# What Makes a Nanobody Fit This AraC-Type Domain?

Our target is an AraC effector-binding domain-containing protein from an Actinomycetes bacterium, and the sequence shown may be one domain of it. The binder is a nanobody, a single antibody domain that usually grips its target through three loops, CDR1, CDR2 and CDR3. Both chains are numbered sequentially from their first residue, not by an antibody scheme.

Target sequence: MKPGFPGHTNPQEFRTPTWAERDTVCVVIHPELIDLQATPAVVTHHTTDAEHLTELFDEGFEALYTRLAAAGVAPTGAPFARYLSVGEIFEVELGVPTSEASSIPTVDLPECQAARLRYVGPYEGLRDACAQLFEWIGEYGRHPAGPFWESYVTDPRTEPDPAKRITDIYVPLAG

Starting binder sequence: EVQLVESGGGLVQAGGSLRLSCVASGIKILGNIIAWYRQPPGNERDWVATIFLDMENYADSVKGRFTVSRDNAKNTLYLQMNSLEPEDTATYYCWDRFNNIWGQGTLVTVSS

Here is the predicted structure of the unmutated complex.
Amino acid sequence: MKPGFPGHTNPQEFRTPTWAERDTVCVVIHPELIDLQATPAVVTHHTTDAEHLTELFDEGFEALYTRLAAAGVAPTGAPFARYLSVGEIFEVELGVPTSEASSIPTVDLPECQAARLRYVGPYEGLRDACAQLFEWIGEYGRHPAGPFWESYVTDPRTEPDPAKRITDIYVPLAG
Amino acid sequence: EVQLVESGGGLVQAGGSLRLSCVASGIKILGNIIAWYRQPPGNERDWVATIFLDMENYADSVKGRFTVSRDNAKNTLYLQMNSLEPEDTATYYCWDRFNNIWGQGTLVTVSS
């Protein structure tokens, strides 16, 4: 299962056992406001279309981790994808948090107040989870202020069950 | 069943304004990539604008004149078209990228 926002919708995967028909798309954790510290990360910038987004994630994260290992730089947190532009062309920043004193150039994830949602489930549900978070932000009277990102908390190699996958969604807020 | 229905097209003089609507059913517009395209007479469809969550993108030819917006409560996407020119004459479509669903289109004619 590849991380990816657009292009991973597959309605055929929603077969309807009785328990699934009673479940709405569930957010396991309620949205919350959180204060984020500036977090250094090693990133790569990419432009692609929807057809190649899955391939970008697979190859991009593999290349990032290979580069970190070759430089002796330890990750300090989960890998992330930050969506800079989404339309016909996707501008995506893939990243891995590292220490401030990294021997590889870093950029910071922003110091800001953000809305955060912990989504538990397969990647196919991420669009609905994002939509719920953005709806909640508006209902709460706040406004997004910059690119949002997804942090892929679970490693599919150690937790292969998509139903247990954890993805945190962060939306920086204005003001 | 996913369905997109455009409306608001018509005849307008150059320099005028129109607002198009795209009403969605079967999906929420919020959380999907929805785009406006246009097909000038005798030509291929051209991209106009896209909205996704808080991100909006515009073709260079309409930037500054057209604005996309979304009303989540009505599940409706709008295209506000200002300073219309004869070359804006086209059938305008909304498109749901994920489901690959097009509306039937609404004709905009801009007279000189």
């Amino acid at each position: 299962m590849k991380p990816g926002f657009p292009g991973h919708t597959n309605p055929q995967e929603f077969r309807t056992p009785t328990w699934a028909e009673r479940d709405t798309v569930c957010v396991v954790i309620h949205p919350e406001l959180i204060d984020l510290q500036a977090t250094p990360a090693v990133v790569t910038h990419h432009t692609t279309d929807a057809e190649h987004l899955t391939e970008l994630f697979d190859e991009g994260f593999e290349a990032l981790y290979t580069r970190l290992a070759a430089a002796g730089v330890a990750p300090t947190g989960a890998p992330f994808a930050r969506y800079l532009s989404v339309g016909e062309i996707f501008e995506v920043e893939l990243g891995v948090p590292t220490s401030e004193a990294s021997s590889i150039p870093t950029v910071d994830l922003p110091e800001c107040q953000a809305a955060r949602l912990r989504y538990v489930g397969p990647y196919e549900g991420l669009r609905d989870a994002c939509a719920q978070l953005f709806e909640w932000i508006g209902e709460y009277g706040r406004h997004p202020a910059g690119p949002f990102w997804e942090s892929y908390v679970t490693d599919p190699r150690t937790e292969p069950d998509p139903a247990k996958r954890i993805t945190d969604i962060y939306v920086p807020l204005a003001g | 069943e996913v369905q997109l229905v455009e409306s608001g097209g018509g005849l307008v003089q150059a320099g005028g304004s129109l607002r198009l609507s795209c009403v969605a059913s079967g999906i929420k517009i919020l959380g999907n990539i929805i785009a406006w395209y246009r097909q000038p007479p005798g030509n291929e469809r051209d991209w106009v604008a896209t909205i996704f969550l808080d991100m909006e993108n515009y073709a260079d030819s309409v930037k500054g004149r057209f604005t996309v917006s979304r009303d989540n409560a009505k599940n409706t996407l709008y295209l506000q078209m200002n300073s219309l020119e004869p070359e804006d004459t086209a059938t305008y479509y909304c498109w749901d990228r994920f489901n690959n669903i097009w509306g039937q289109g609404t004709l905009v004619t801009v007279s000189s």

Where does the binder sit? On a mostly greasy patch of the target with charged edges. One helix offers Arg127, Ala131, Phe134 and Glu135. Strands supply Ser85, Phe90 and Phe148, and loops add Val86, Gly87, Glu88 and Pro144. CDR1 and CDR2 do most of the touching, and CDR3 sits near Arg127 and the Gly87 loop.

Every structure and every effect on binding here is computed, read from how a structure prediction model scores the interface; nothing is measured. In each round, edits are tried on the best design so far, which we call the baseline.

## Round 1: R97Y

Arg97 sits in the binder's CDR3. Give a verdict on R97Y: tighter, looser, or same binding?

Result: Looser, by a wide margin, in the prediction. In the baseline, Arg97 only brushes the target's Ala50, Gly87 and Glu88. With Tyr97, the model finds no placement it trusts. A likely reason is the loss of a positive charge beside the acidic Glu88. The baseline keeps Arg97.

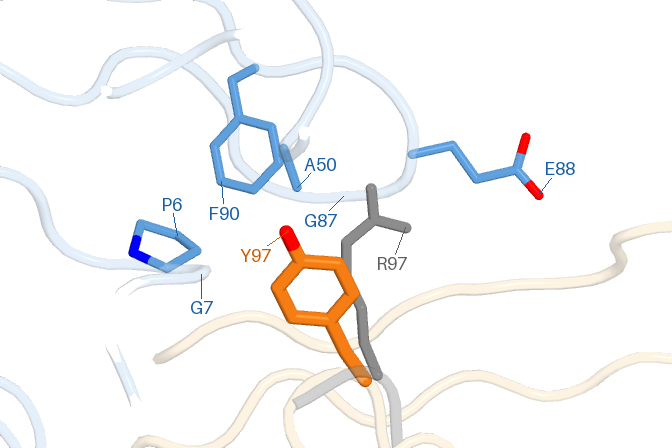
Close-up of R97Y laid onto the earlier design's pose, with the old side chain gray, the new one orange, and target residues Pro6, Gly7, Ala50, Gly87, Glu88 and Phe90 blue. In every panel, a dashed line is a polar contact in that particular model; a bond that most other predictions lack is treated as absent in the text.

## Round 2: F52H/F98T

Now two aromatic residues change, Phe52 in CDR2 and Phe98 in CDR3. Is the effect of F52H/F98T on affinity positive, negative, or null?

Result: Negative, and strongly so, as predicted. Phe52 had rested against the target's Val86, and Phe98 against its Arg127. With His52 and Thr98, no reliable pose emerges. Both edits give up greasy surface, which may be the cost, but the pair cannot tell us which matters more. The baseline is unchanged.

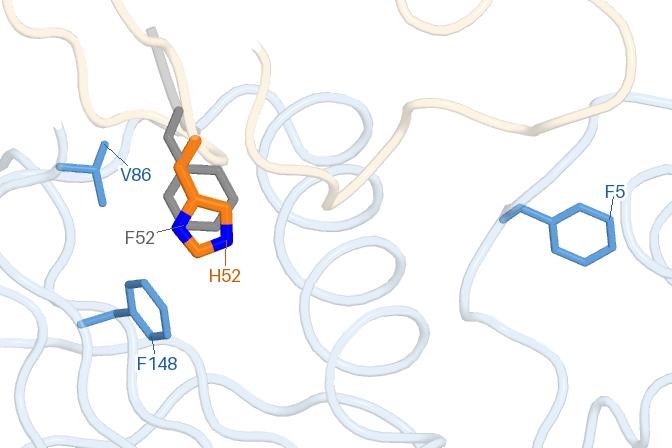
Close-up of F52H, with target residues Phe5, Val86 and Phe148.

## Round 3: L53F/D54N

Two neighbors at the tip of CDR2 change together. If L53F/D54N went into the binder, would the complex with the target be more or less stable?

Result: More stable, the model predicts. Leu53 had touched the target's Phe134 and Phe148; Phe53 keeps both and extends to Arg127, Cys130 and Ala131. Asp54 had lain against Phe134 and Pro144; Asn54 stays there, and its side chain adds a hydrogen bond to the backbone of Gly146. There are losses too: Tyr37 lets go of Glu88, and Asn57 gives up its hydrogen bonds to Ser85 and Val86. The broader aromatic ring probably helps, though the edits' shares cannot be separated. Both carry forward into the new baseline.

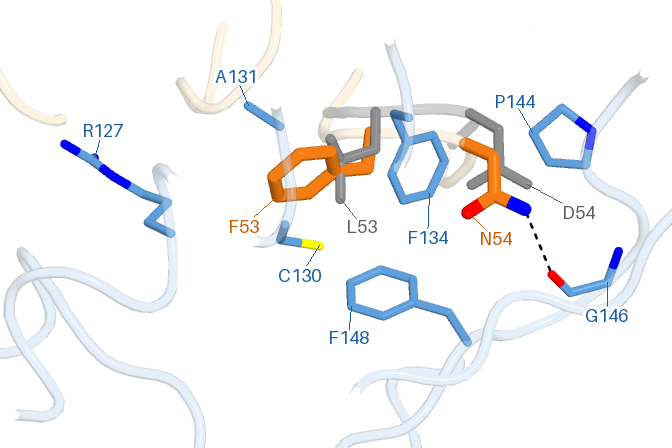
Close-up of L53F/D54N, with target residues Arg127, Cys130, Ala131, Phe134, Pro144, Gly146 and Phe148.

## Round 4: I33M/F53W

If a larger ring helped at 53, what about a larger one still, along with a change at Ile33 in CDR1? Give a verdict on I33M/F53W: tighter, looser, or same binding?

Result: Looser, by prediction. Yet both edited positions keep their partners: Met33 still meets the target's Val86 and Phe90, and Trp53 still covers Arg127, Cys130, Ala131, Phe134 and Phe148. The losses are nearby. Gly31's backbone hydrogen bond to Arg127 goes, as do Met55's contact with Phe148 and Arg97's hydrogen bond to the backbone of Glu88. Perhaps the bulkier tryptophan crowds its neighbors, but the pair leaves that open. Ile33 and Phe53 stay.

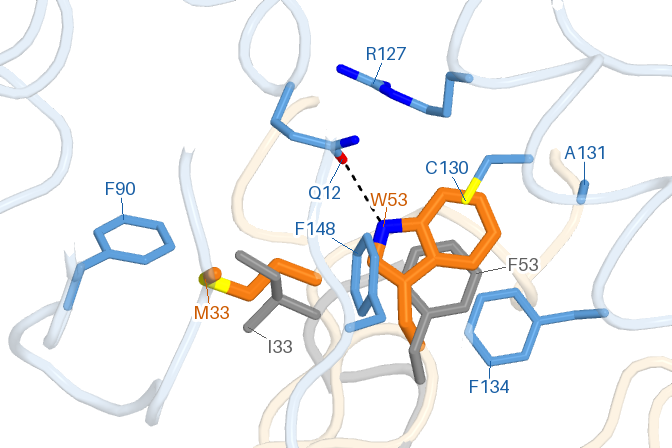
Close-up of F53W and I33M, with target residues Gln12, Phe90, Arg127, Cys130, Ala131, Phe134 and Phe148.

## Round 5: I33R

Here Ile33 changes alone, to a long, charged residue. Is the effect of I33R on affinity positive, negative, or null?

Result: Negative, according to the prediction. Ile33 had nestled against the target's Val86 and Phe90. Arg33 keeps Phe90, loses Val86, and gains a hydrogen bond to the backbone of Gly87. Asn57 also picks up a hydrogen bond to Val86's backbone. The new polar contacts evidently don't compensate, probably because a charge sits poorly in a greasy spot. Ile33 stays in the baseline.

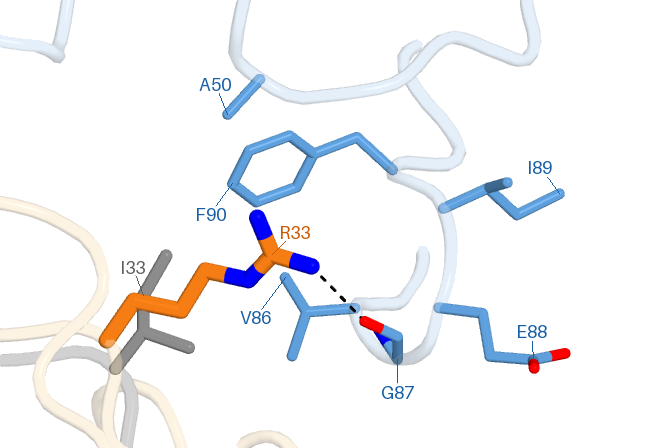
Close-up of I33R, with target residues Ala50, Val86, Gly87, Glu88, Ile89 and Phe90.

## Round 6: L30M/G31E/N54I

Two CDR1 residues and one in CDR2 change at once. If L30M/G31E/N54I went into the binder, would the complex be more or less stable?

Result: Far less stable, in the model's estimate. Before, Leu30 covered the target's Ala131, Phe134 and Glu135, Gly31's backbone hydrogen-bonded to Arg127, and Asn54 held the backbone of Gly146. Afterward, no pose is dependable. Isoleucine's side chain cannot form the hydrogen bond that Asn54 made, which may contribute, but three edits came together and none can be blamed alone. The baseline stands.

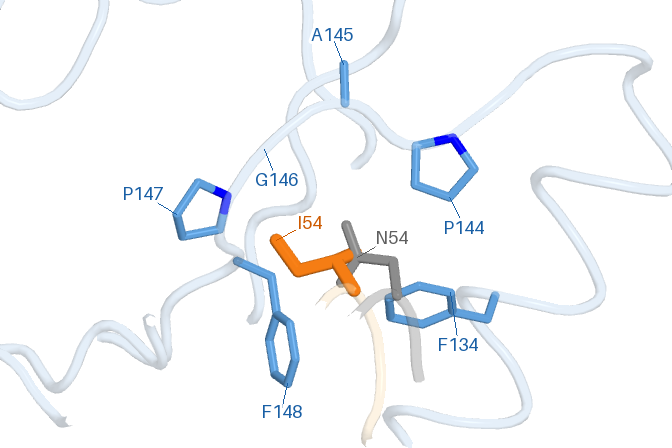
Close-up of N54I laid onto the earlier design's pose, with target residues Phe134, Pro144, Ala145, Gly146, Pro147 and Phe148.

## Round 7: M55L

Met55, in CDR2, swaps one greasy side chain for another. Give a verdict on M55L: tighter, looser, or same binding?

Result: Tighter, the prediction says. Oddly, the contacts shrink: Met55 had reached the target's Tyr83, Ser85, Val86 and Phe148, while Leu55 keeps only Tyr83 and Phe148. The contact list therefore doesn't explain the gain. All we can say is that a compact greasy side chain suits this spot. Leu55 joins the baseline.

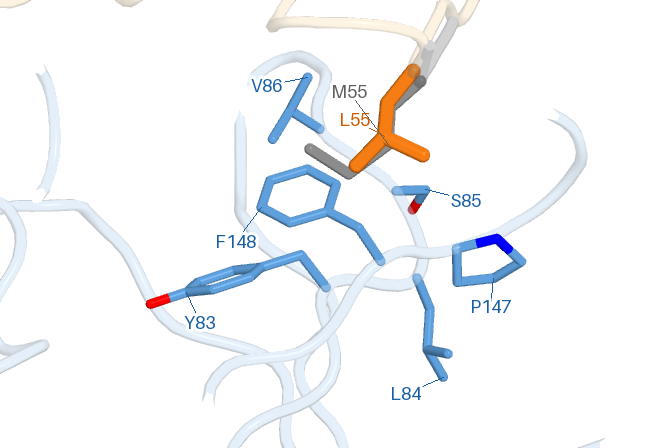
Close-up of M55L, with target residues Tyr83, Leu84, Ser85, Val86, Pro147 and Phe148.

## Round 8: L55E

What if the same position carries a negative charge? Is the effect of L55E on affinity positive, negative, or null?

Result: Negative, by a large predicted margin. Leu55 had settled on the target's Tyr83 and Phe148. Glu55 merely grazes Tyr83, Leu84 and Pro147, and the whole binder shifts. The likely reason is that a charged group gains little from greasy neighbors. This edit acted alone, so the effect belongs to it. Leu55 remains.

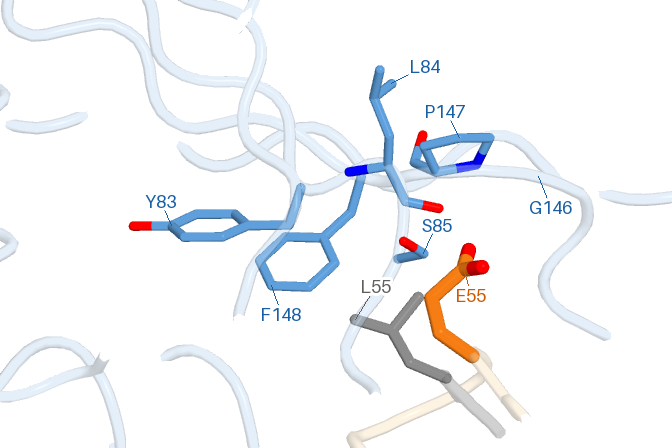
Close-up of L55E, with target residues Tyr83, Leu84, Ser85, Gly146, Pro147 and Phe148.

## Round 9: I33F/F52L/L55P

Three greasy residues become three other nonpolar ones. If I33F/F52L/L55P went into the binder, would the complex be more or less stable?

Result: Much less stable, as modelled. Ile33 had touched the target's Phe90, Phe52 its Val86, and Leu55 its Tyr83 and Phe148. The model can no longer place the binder with confidence. Greasiness alone is apparently not enough, and side-chain shape may count as well. Which edit does the harm remains unknown. The baseline is kept.

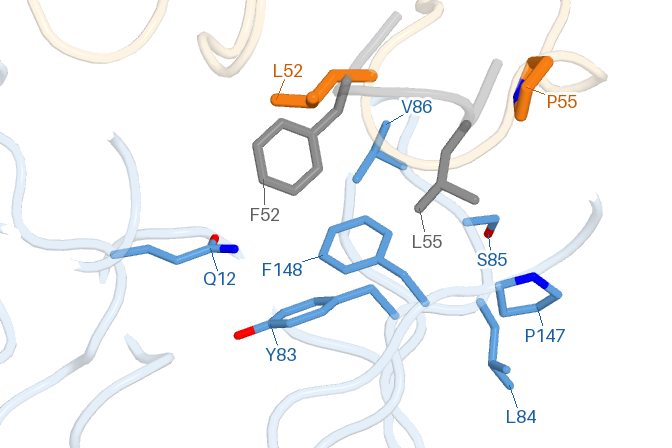
Close-up of L55P and F52L laid onto the earlier design's pose, with target residues Gln12, Tyr83, Leu84, Ser85, Val86, Pro147 and Phe148.

## Round 10: G31Y/N54M

CDR1's small Gly31 gains a large ring, and Asn54 becomes greasy. Give a verdict on G31Y/N54M: tighter, looser, or same binding?

Result: Looser, and heavily so, in the prediction. Gly31 had offered a backbone hydrogen bond to the target's Arg127, while Asn54 lay against Phe134 and Pro144 and bonded to Gly146's backbone. The new pair yields no trustworthy pose. Methionine cannot replace asparagine's side-chain hydrogen bond, a plausible part of the loss, but Tyr31 may matter just as much. Neither edit is kept.

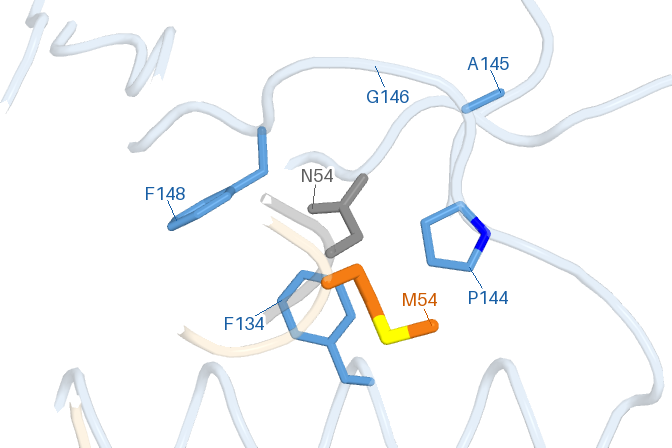
Close-up of N54M, with target residues Phe134, Pro144, Ala145, Gly146 and Phe148.

## Round 11: K28R/T50Y/E56I

One CDR1 edit joins two in CDR2. Is the effect of K28R/T50Y/E56I on affinity positive, negative, or null?

Result: Positive, the model predicts. Arg28 keeps Lys28's salt bridge with the target's Glu135, though contact with Trp19 is lost. Thr50 had touched Val86 and Gly87 and hydrogen-bonded to Gly87's backbone; Tyr50 gives up that bond but covers Val86, Gly87 and Glu88. Meanwhile, Trp47 releases Gly87 and Glu88. Residue 56 has no steady target contact before or after. Tyrosine's larger surface may help, but the credit stays shared. All three edits enter the baseline.

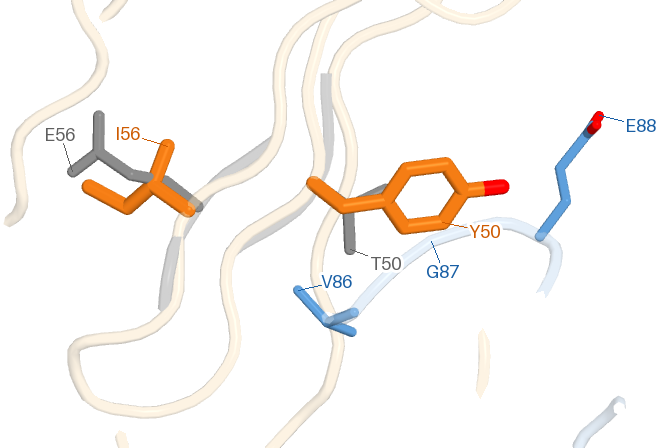
Close-up of T50Y and E56I, with target residues Val86, Gly87 and Glu88.

## Round 12: Y50W/F53L

Tyr50 grows, and Phe53 returns to the leucine of the starting design. If Y50W/F53L went into the binder, would the complex be more or less stable?

Result: Far less stable, by prediction. Trp50 touches the same target residues as Tyr50 did: Val86, Gly87 and Glu88. Leu53 retains Cys130, Phe134 and Phe148 but loses Ala131. Elsewhere, Asn32 loses its hydrogen bond to Arg127, Asn57 its bond to Val86's backbone, and Leu55 its contact with Leu84, while Phe52 gains Arg127. Leucine's smaller surface may be part of the cost, though the two edits are not separated. Tyr50 and Phe53 stay.

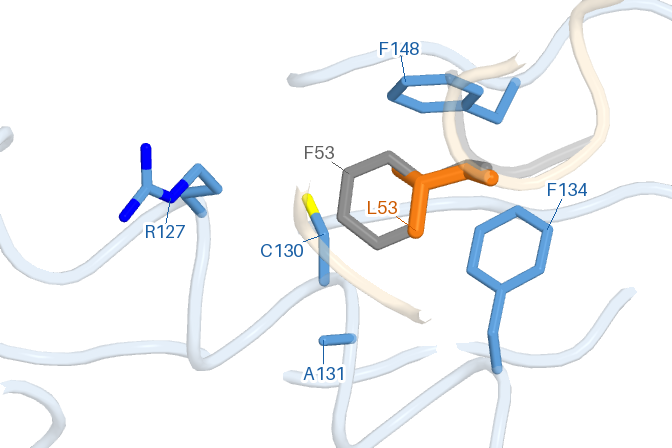
Close-up of F53L, with target residues Arg127, Cys130, Ala131, Phe134 and Phe148.

## Round 13: L30I/G31L/F53Y

Two CDR1 edits accompany a new hydroxyl group at 53. Give a verdict on L30I/G31L/F53Y: tighter, looser, or same binding?

Result: Looser by a large margin, the model predicts. Ile30 keeps the target's Ala131 but loses Phe134 and Glu135. Leu31 gains Asp128 and Ala131, and its backbone bonds to Arg127. Tyr53 keeps Phe53's neighbors and adds a hydrogen bond to Arg127's backbone. Tyr50 loses Glu88, and Leu55 loses Leu84. With gains and losses this mixed, the contacts don't fully explain so large a drop. The baseline holds.

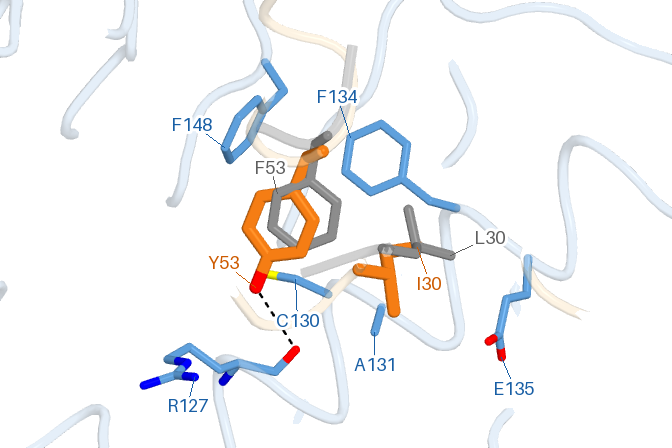
Close-up of F53Y and L30I, with target residues Arg127, Cys130, Ala131, Phe134, Glu135 and Phe148.

## Round 14: I51L/R97N

We return to Arg97, this time with a subtle change at Ile51 in CDR2. Is the effect of I51L/R97N on affinity positive, negative, or null?

Result: Negative, and large, in the prediction. Position 51 hardly changes, since isoleucine and leucine alike just graze the target's Val86. Arg97 had hydrogen-bonded to Gly87's backbone; Asn97 loses that and only skims Ala50. The shorter, uncharged side chain is the likelier culprit, though the pair doesn't prove it. Both original residues stay.

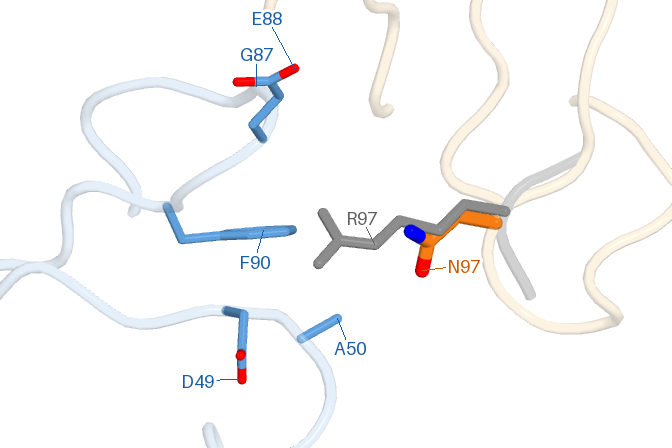
Close-up of R97N, with target residues Asp49, Ala50, Gly87, Glu88 and Phe90.

## Round 15: R28K/N54R/F98P

One edit in each CDR: lysine returns at 28, Asn54 becomes a long, charged residue, and Phe98 becomes proline. If R28K/N54R/F98P went into the binder, would the complex be more or less stable?

Result: Far less stable, as predicted. The model gives no convincing pose, so Arg28's salt bridge with the target's Glu135 and Asn54's hydrogen bond to Gly146's backbone can't be counted on. Phe98 had only skimmed Arg127. Lysine served at 28 in earlier baselines, so suspicion falls more on the other two, perhaps on arginine's bulk at 54. The baseline is unchanged.

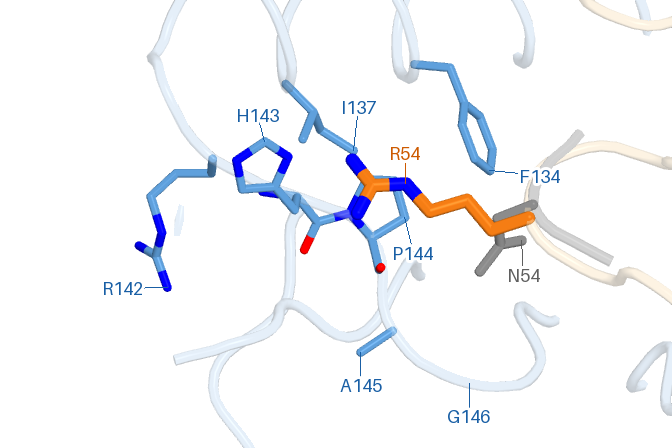
Close-up of N54R laid onto the earlier design's pose, with target residues Phe134, Ile137, Arg142, His143, Pro144, Ala145 and Gly146.

## Round 16: L30Y/F53V/N54V

A larger side chain goes in at 30, and smaller greasy ones at 53 and 54. Give a verdict on L30Y/F53V/N54V: tighter, looser, or same binding?

Result: Looser, by a wide predicted margin. Leu30 had covered the target's Ala131, Phe134 and Glu135, Phe53 had spanned Cys130, Ala131, Phe134 and Phe148, and Asn54 had bonded to Gly146's backbone. No confident arrangement replaces them. Valine is too small to cover what phenylalanine did, a reasonable partial explanation, but the blame can't be divided. None of the three is adopted.

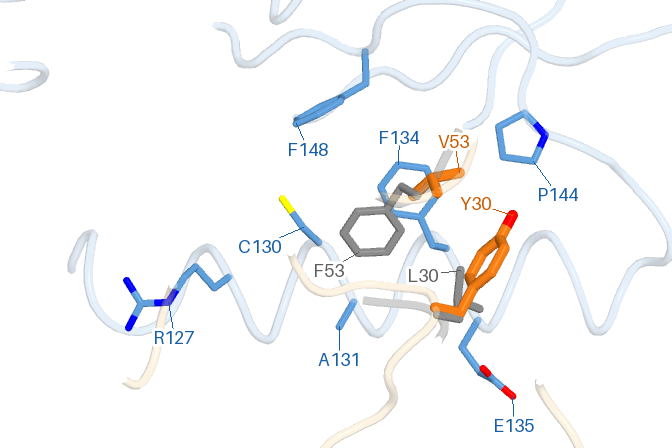
Close-up of L30Y and F53V, with target residues Arg127, Cys130, Ala131, Phe134, Glu135, Pro144 and Phe148.

## Round 17: Y50G/R97F

Tyr50 loses its side chain, and Arg97 becomes aromatic. Is the effect of Y50G/R97F on affinity positive, negative, or null?

Result: Negative, and strongly, in the model's view. Tyr50 had covered the target's Val86, Gly87 and Glu88; Gly50 just grazes Val86. Phe97 rests on Ala50 but loses Arg97's hydrogen bond to Gly87's backbone. The binder shifts, bringing Trp47 back to Gly87 and Glu88 and Phe52 onto Tyr83. Those contacts don't make up the difference, plausibly because glycine leaves so little surface. Tyr50 and Arg97 stay.

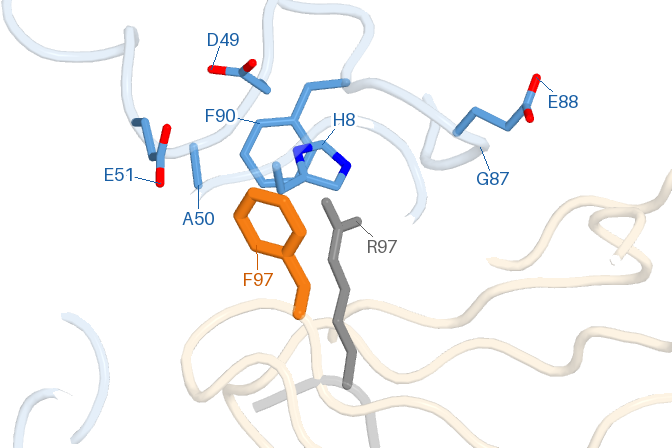
Close-up of R97F, with target residues His8, Asp49, Ala50, Glu51, Gly87, Glu88 and Phe90.

## What Does This Target Want?

The best design overall is the baseline from round 11, which carries K28R, T50Y, L53F, D54N, M55L and E56I. Its interface is modelled with confidence, and it is predicted to bind far better than the start.

Final binder sequence: EVQLVESGGGLVQAGGSLRLSCVASGIRILGNIIAWYRQPPGNERDWVAYIFFNLINYADSVKGRFTVSRDNAKNTLYLQMNSLEPEDTATYYCWDRFNNIWGQGTLVTVSS

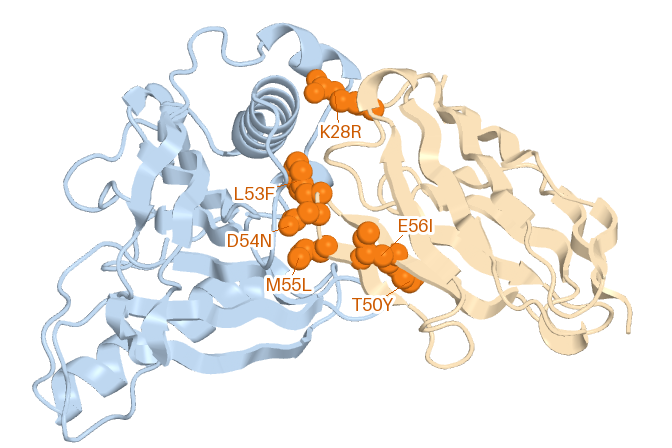
The whole final complex, target pale blue and binder pale orange, with the side chains that differ from the start shown as orange spheres.

So what do the predictions favor? At the center, a greasy CDR2 tip. Position 53 favors phenylalanine against Cys130, Ala131, Phe134 and Phe148; tryptophan, tyrosine, leucine and valine all did worse there, though always alongside other edits. Position 55 wants a compact greasy side chain near Tyr83 and Phe148, and glutamate, tested alone, is clearly one to avoid.

Next door, position 54 favors asparagine, which reaches Gly146's backbone. Isoleucine, methionine, valine and arginine all appeared in losing combinations.

Around Val86 and Phe90, isoleucine at 33 is favored, and arginine alone was worse. Phenylalanine at 52 and tyrosine at 50 look useful, but their alternatives were tested only in company.

At the edges, charge has its place. A basic residue at 28 pairs with Glu135, and arginine at 97 seems important near Gly87: tyrosine alone failed badly, and asparagine and phenylalanine also fell short in pairs. In CDR1, leucine at 30 and glycine at 31 are best left alone, with the same caution about combined edits.

In short, the predictions favor well-fitted greasy side chains in the middle, positive charge at the rim, and no charge in the greasy pocket around position 55.